Interviewer: The target is a MarR family DNA-binding transcriptional regulator from Actinomycetes: MPWRASICAYNHRVSAATDSTSHAIARVARLHRAAAERLLRRAGLHAGQELLMMLLWERGALPQGELIEQLGLDASTVTRMVQRLEQAGFVRRSRSSADRRAVIVEPTAAARALREQVGELWQELERLTLAGLAPEECAELVRLLAAVERNLSGQA

The starting design is an 85-residue minibinder: HKTEAEKEWEEIIKLLLTINKIVVEIDSGELDEEELSEKKQEALNKYKQGLKLLEDFIKSNDVKNDPDVKTLYKLFKKKIKELEQ

Predicted structure:
């Protein structure tokens, strides 16, 4: 594309940055994440801990090394997350009988109650997110978001 | 229909969840010295309450060897010691 077309796109983007669909998606995503984090704090969770717990609820006990790999975070960050969850009573750590070098992280029975509470918080987030929208508007939004998601996933 | 043991366990777990909300506030960095001291004392009192409930639960149900019971017992004892120093 010629440099003139690129200059025109740049000027339009700068002058209308807050109005584009792409910027609206970005703003909504940031606000939605901030709202989710605020609600998680009310449940006694720090940001990111819900993702670690979701892995444990899905998979059961896991080596800490696998949590590091699956979360895509550095080892020290995951170690601190596990330590905080242990201090909260949601996980316990033990050494593997099969591989004594492995630390195994296991969800506790208390984590079951946390799972339910997190589910309730997601429902509250849904109500907050959709407040003031008519039922048909909510249905249309979900349908349109699914279409956008399909476009972006690049799968045919 | 929940058993009495299940209701007792749920009470202890609800208390733990309440304590964890207080701990998040303590960790927030948003509290002044007086507020921090008050929240730490509130947490300490609730850990002691939880330990008493858990000890009664263990006696009534003979569950001292249950892994989740042992984990929570160790946790409450540890946190009480930490907050009292």
């Amino acid at each position: 594309m010629p440099w003139r077309a690129s200059i025109c796109a740049y000027n339009h983007r700068v002058s209308a940055a807050t109005d584009s669909t792409s910027h609206a998606i970005a703003r909504v995503a940031r606000l939605h994440r901030a709202a989710a984090e605020r609600l998680l704090r009310r449940a006694g969770l720090h940001a990111g801990q819900e993702l670690l717990m979701m892995l444990l609820w899905e998979r059961g006990a896991l080596p800490q090394g696998e949590l590091i790999e699956q979360l895509g975070l550095d080892a020290s960050t995951v170690t601190r997350m596990v330590q905080r969850l242990e201090q909260a009573g949601f996980v316990r750590r033990s050494r593997s009988s099969a591989d004594r070098r492995a630390v195994i992280v296991e969800p506790t029975a208390a984590a079951r109650a946390l799972r339910e509470q997190v589910g309730e918080l997601w429902q509250e987030l849904e109500r907050l997110t959709l407040a003031g929208l008519a039922p048909e508007e909510c249905a249309e939004l979900v349908r349109l978001l699914a279409a956008v998601e399909r476009n972006l996933s690049g799968q045919a | 229909h929940k058993t009495e043991a299940e209701k007792e366990w749920e009470e202890i777990i609800k208390l733990l969840l309440t304590i964890n909300k207080i701990v998040v506030e303590i960790d927030s960095g948003e509290l002044d010295e007086e507020e921090l001291s008050e929240k730490k004392q509130e947490a300490l009192n609730k850990y002691k309450q939880g330990l008493k409930l858990l000890e009664d639960f263990i006696k009534s149900n003979d569950v001292k060897n249950d892994p989740d019971v042992k984990t929570l017992y160790k946790l409450f004892k540890k946190k009480i010691k930490e907050l009292e120093q």

Where do they meet?

Designer: On the binder's first helix, Ile13, Leu17, Asn20, Lys21 and Val24 lie across target Ala110, Phe90, Ala88 and the stretch from Arg41 to Gly44. Its third helix faces target Gln87, Arg92 and Ala109. Every structure and binding outcome here is a prediction, with no measurement behind it.

Interviewer: What does Lys21Gln + Glu30Ser + Leu75Phe + Lys78Glu do to the binder?

Designer: Computed binding drops sharply, and no reliable complex emerges. Serine cannot keep Glu30's salt bridge to target Arg41, but any of these mutations could be responsible.

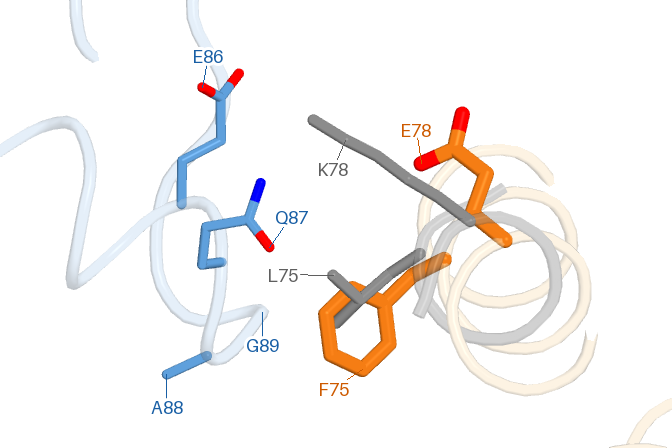
Leu75Phe + Lys78Glu near target Gln87 and Ala88, with old side chains gray, new ones orange and target residues blue. Throughout, dashed lines are the polar contacts of just the one model drawn; the description keeps to bonds found in a majority of the models.

Interviewer: And Lys14Gln + Val24His + Asp27Asn + Thr71Gln?

Designer: It underperforms in silico. His24 adds packing against target His46, while Gln71 trades threonine's hydrogen bond to target Arg92 for one to the Val91 backbone. These contacts don't explain the decline.

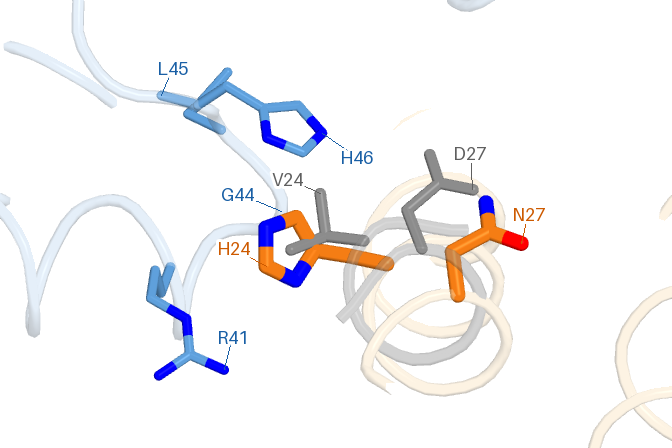
Val24His + Asp27Asn beside target Arg41, Gly44 and His46.

Interviewer: What about Leu17Ile + Thr71Val + Leu75Arg + Lys78Arg?

Designer: Predicted binding is much weaker, and the placement is uncertain. Valine lacks Thr71's hydroxyl for bonding to target Arg92, and isoleucine may fit target Phe90 differently from leucine.

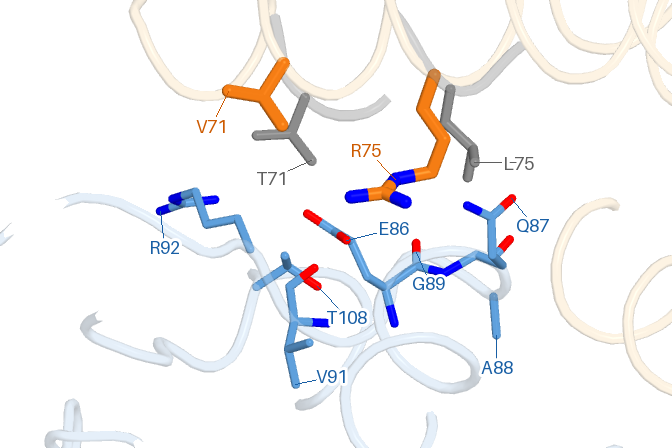
Leu75Arg + Thr71Val, overlaid on the earlier pose, near target Gln87 and Arg92.

Interviewer: The next step is Leu16Met + Leu17Tyr + Asn20Met + Glu82Tyr.

Designer: Computed binding falls steeply, with no credible docking. Methionine cannot reproduce Asn20's hydrogen bond to the target's Ala88 backbone, and tyrosine might crowd target Phe90.

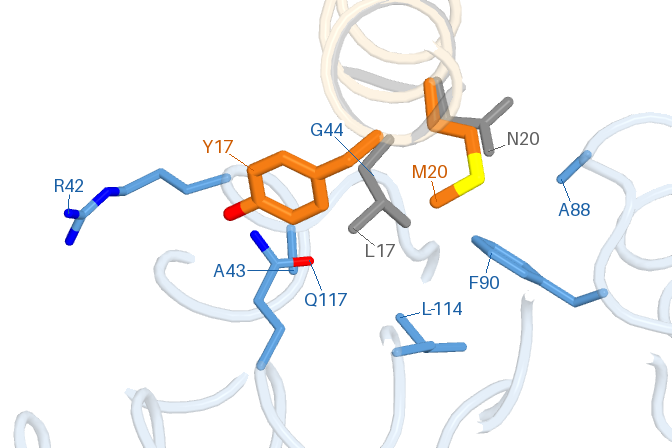
Leu17Tyr + Asn20Met, overlaid on the earlier pose, near target Ala88 and Phe90.

Interviewer: How does Leu16Phe + Val24Glu + Ser28Glu + Pro67Lys fare?

Designer: Predicted binding is reduced. Phe16 settles against target Phe90, Glu24 hydrogen-bonds to target His46, and Glu28 pairs with target Arg41. However, Asn20 leaves target Ala88 and Leu75 loses its packing on target Gln87, perhaps offsetting those gains.

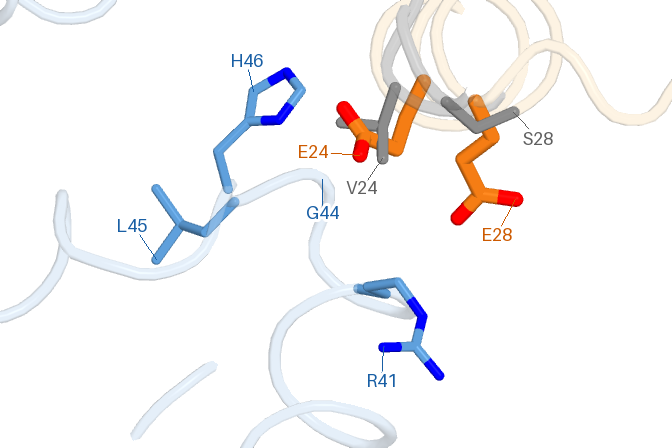
Val24Glu + Ser28Glu beside target Arg41 and His46.

Interviewer: Then Leu16Arg + Leu17Ala + Lys21His + Asp68Glu?

Designer: It underperforms badly in silico, leaving no dependable pose. Alanine offers target Phe90 little surface, and glutamate lengthens the acid that pairs with target Arg92. Either could matter.

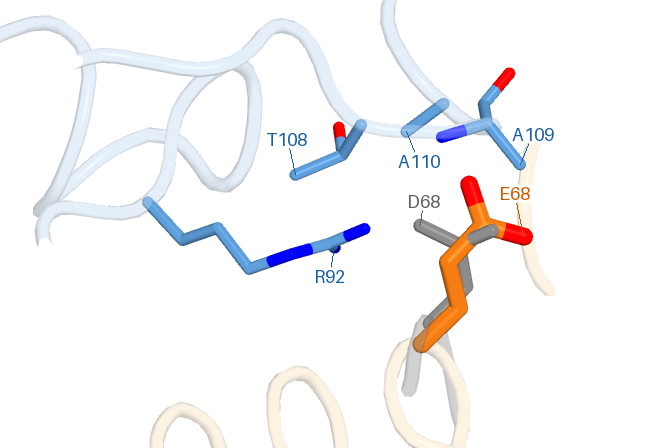
Asp68Glu, overlaid on the earlier pose, near target Arg92 and Ala109.

Interviewer: What happens with Ile13Met + Lys21Glu + Pro67Asp + Asp68Gln?

Designer: Computed binding goes far down, and the complex is unresolved. Glutamine lacks the charge for Asp68's salt bridge to target Arg92, one plausible cause among several.

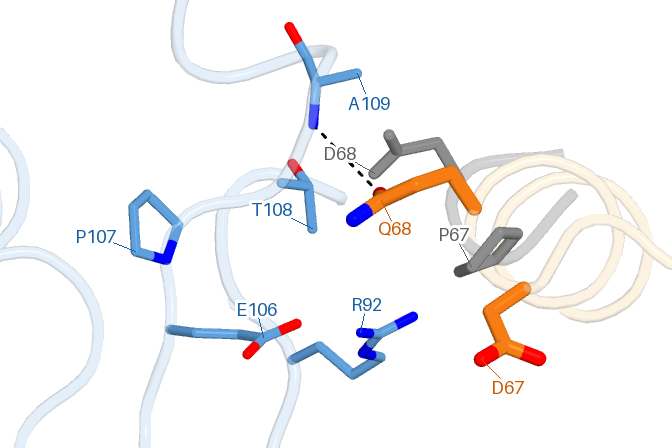
Asp68Gln + Pro67Asp near target Arg92 and Ala109.

Interviewer: And Leu17Asp + Leu75Phe?

Designer: Predicted binding is greatly reduced, without a trustworthy structure. Burying a charge against target Phe90 would be costly, though extra bulk beside target Gln87 may contribute.

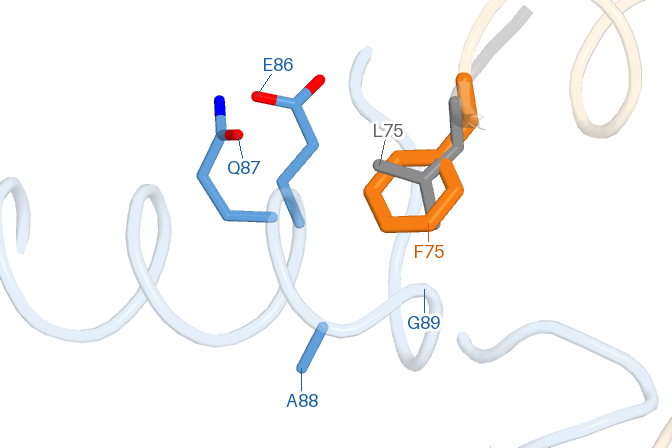
Leu75Phe, overlaid on the earlier pose, near target Gln87 and Ala88.

Interviewer: What comes of Glu8Leu + Leu16His + Asn20Val + Lys21Pro?

Designer: Predicted binding is improved, and this replaces the start as the current lead. His16 takes over Asn20's hydrogen bond to the target's Ala88 backbone, while Val20 rests against target Gly44 and Phe90. Pro21 keeps lysine's contacts with target Arg42 and Ala43, and Leu8 stays off the interface. Val24's packing on target Arg41 goes, as does the hold of Leu75 and Lys79 on target Gln87. Better nonpolar cover for Phe90 may compensate, but no mutation is isolated.

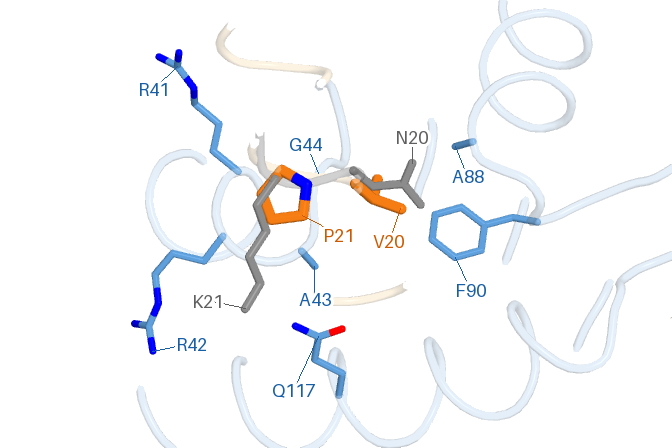
Lys21Pro + Asn20Val near target Ala43, Gly44 and Phe90.

Interviewer: From that lead, what does Pro67Ile + Asp68Glu + Thr71Val + Leu75Met do?

Designer: It falls far short in silico. Glu68 keeps aspartate's contacts and adds a salt bridge to target Arg112. Ile67 now leans on target Arg92, while Val71 only grazes it. Little here explains so large a loss.

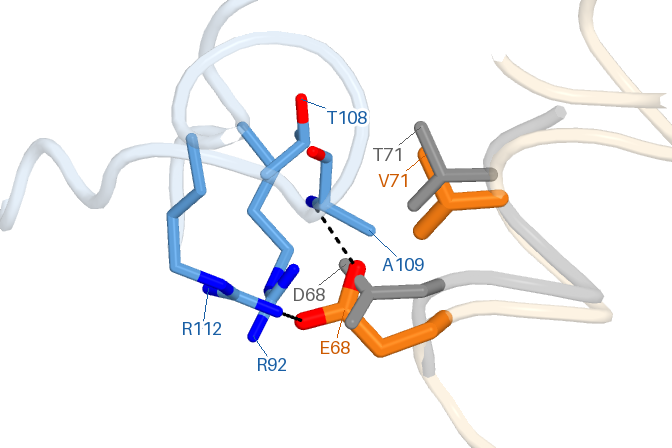
Asp68Glu + Thr71Val near target Arg92 and Arg112.

Interviewer: And Ile13Val + Leu17Met + Glu30Asp + Asp68Leu?

Designer: Computed binding plunges, and no convincing arrangement remains. Leucine cannot form Asp68's salt bridge to target Arg92, and the packing against target Ala110 and Phe90 may also suffer.

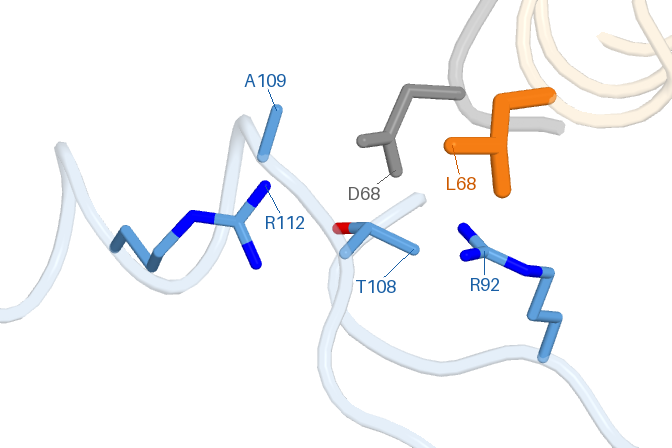
Asp68Leu, overlaid on the earlier pose, near target Arg92 and Arg112.

Interviewer: What about Val24Phe + Lys52Arg?

Designer: This outperforms the current lead in silico and is carried forward. Valine packed only against target Gly44, whereas the phenyl ring also covers Arg41, Leu45 and His46. Pro21 slips off target Arg42. Since position 52 makes no lasting target contact, the ring is the likelier cause, presumably because glycine leaves room for it.

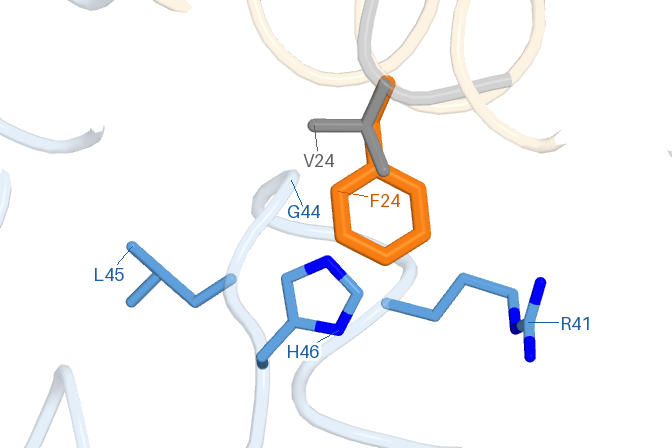
Val24Phe against target Arg41, Gly44, Leu45 and His46.

Interviewer: The next step is Ser28Met + Tyr73His.

Designer: Predicted binding is essentially unchanged, so the current lead stays. Met28 gains only a light touch on target Arg41 and His46, and position 73 remains outside the interface.

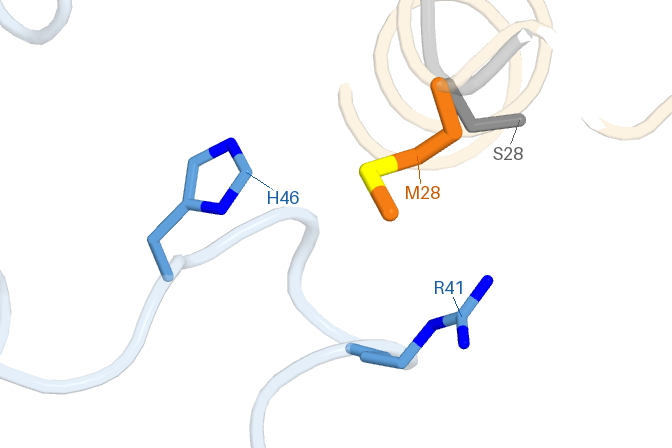
Ser28Met near target Arg41 and His46.

Interviewer: How about Leu17Arg + Phe24Tyr?

Designer: Predicted binding is much weaker. Tyr24 keeps the ring's contacts, but Arg17 abandons target Phe90, lying against Ala113 and Gln117. That lost nonpolar packing is the likelier explanation, although tyrosine's hydroxyl could also carry a cost.

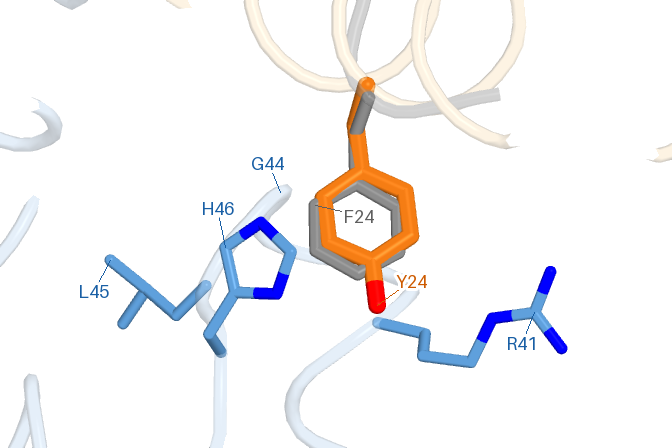
Phe24Tyr beside target Arg41, Gly44, Leu45 and His46.

Interviewer: And Pro21Ala + Asp68Leu?

Designer: Computed binding goes down heavily, with no reliable pose. In the current lead, Asp68 bridges target Arg92 and Arg112 and hydrogen-bonds to the Ala109 backbone. Leucine's side chain can do neither, which probably matters more than the change beside target Ala43.

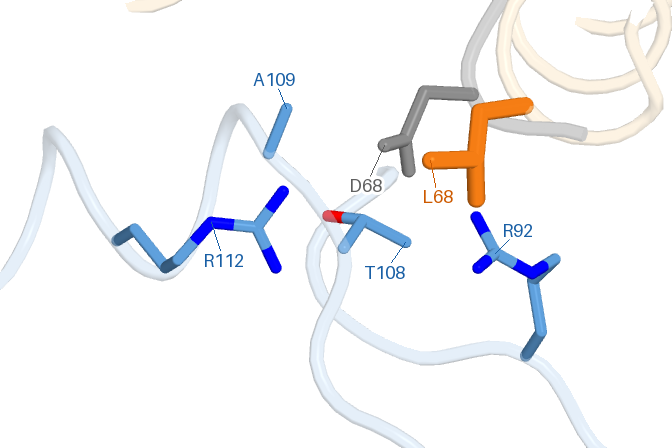
Asp68Leu, overlaid on the earlier pose, near target Arg92, Ala109 and Arg112.

Interviewer: What does Val20Asn + Pro21Lys give?

Designer: It underperforms in silico. Both restored starting residues keep their packing, and Asn20 adds hydrogen bonds to the target's Ala43 and Gly44 backbone. Those bonds may not repay the cost of burying an amide. The result supports valine and proline as a pair, without separating them.

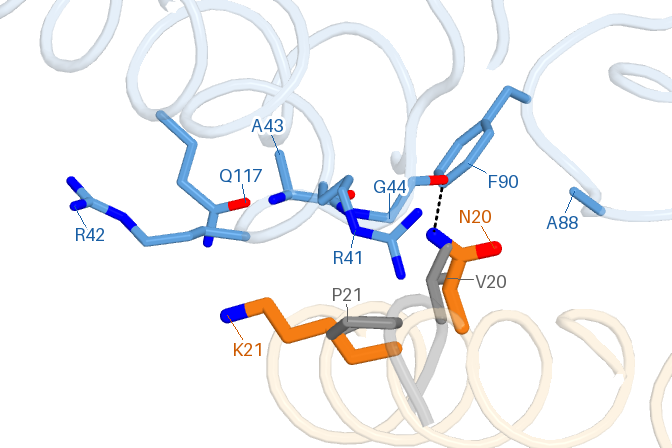
Val20Asn + Pro21Lys near target Ala43, Gly44 and Phe90.

Interviewer: And Leu17Gly + Thr71Asp?

Designer: Predicted binding is far weaker, and the docking is uncertain. Glycine removes the side chain lying on target Phe90 and Ala113 and may loosen the helix. Aspartate also replaces the threonine resting on target Arg92, so the cause stays open.

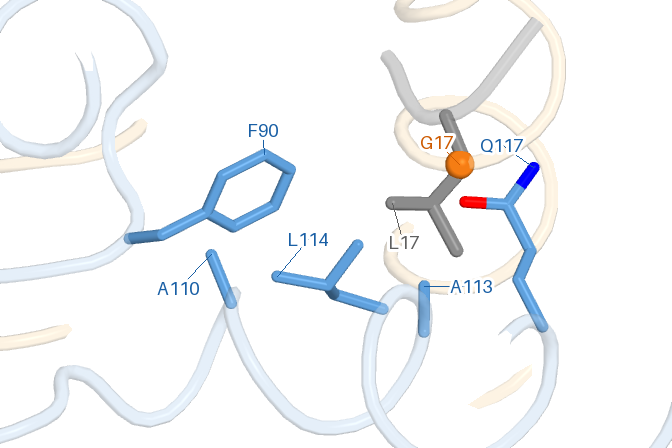
Leu17Gly near target Phe90 and Ala113.

Interviewer: Which design comes out best overall?

Designer: The one carrying Glu8Leu + Leu16His + Asn20Val + Lys21Pro + Val24Phe + Lys52Arg. It outperforms the start in silico, and its interface is modelled with confidence.

Its sequence is: HKTEAEKLWEEIIKLHLTIVPIVFEIDSGELDEEELSEKKQEALNKYKQGLRLLEDFIKSNDVKNDPDVKTLYKLFKKKIKELEQ

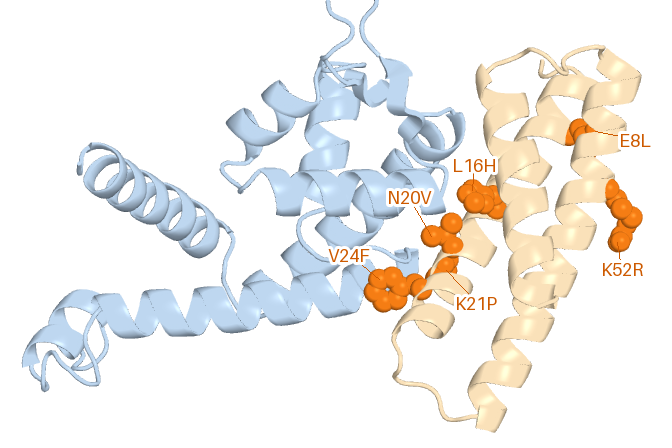
The final complex, with the target pale blue, the binder pale orange and side chains that differ from the start as orange spheres.

Interviewer: So what does this target want from a binder?

Designer: The predictions favor a largely nonpolar face on the first helix. Trp9 and Ile13 cover target Ala109 and Ala110, Leu17 and Val20 meet target Phe90, Pro21 sits on target Ala43, and Phe24 spreads over target Gly44 and its neighbors.

Polar groups anchor that face: His16 bonds to the target's Ala88 backbone, Glu30 pairs with target Arg41, and the short acid Asp68 engages target Arg92 and Arg112, with Thr71 alongside.

The predictions argue most against replacing Leu17 or Asp68. Every such variant fares far worse, even with similar side chains, though always in company with other mutations. They also discourage adding hydrogen bonds or salt bridges for their own sake, since several designs gain them and still have weaker computed binding.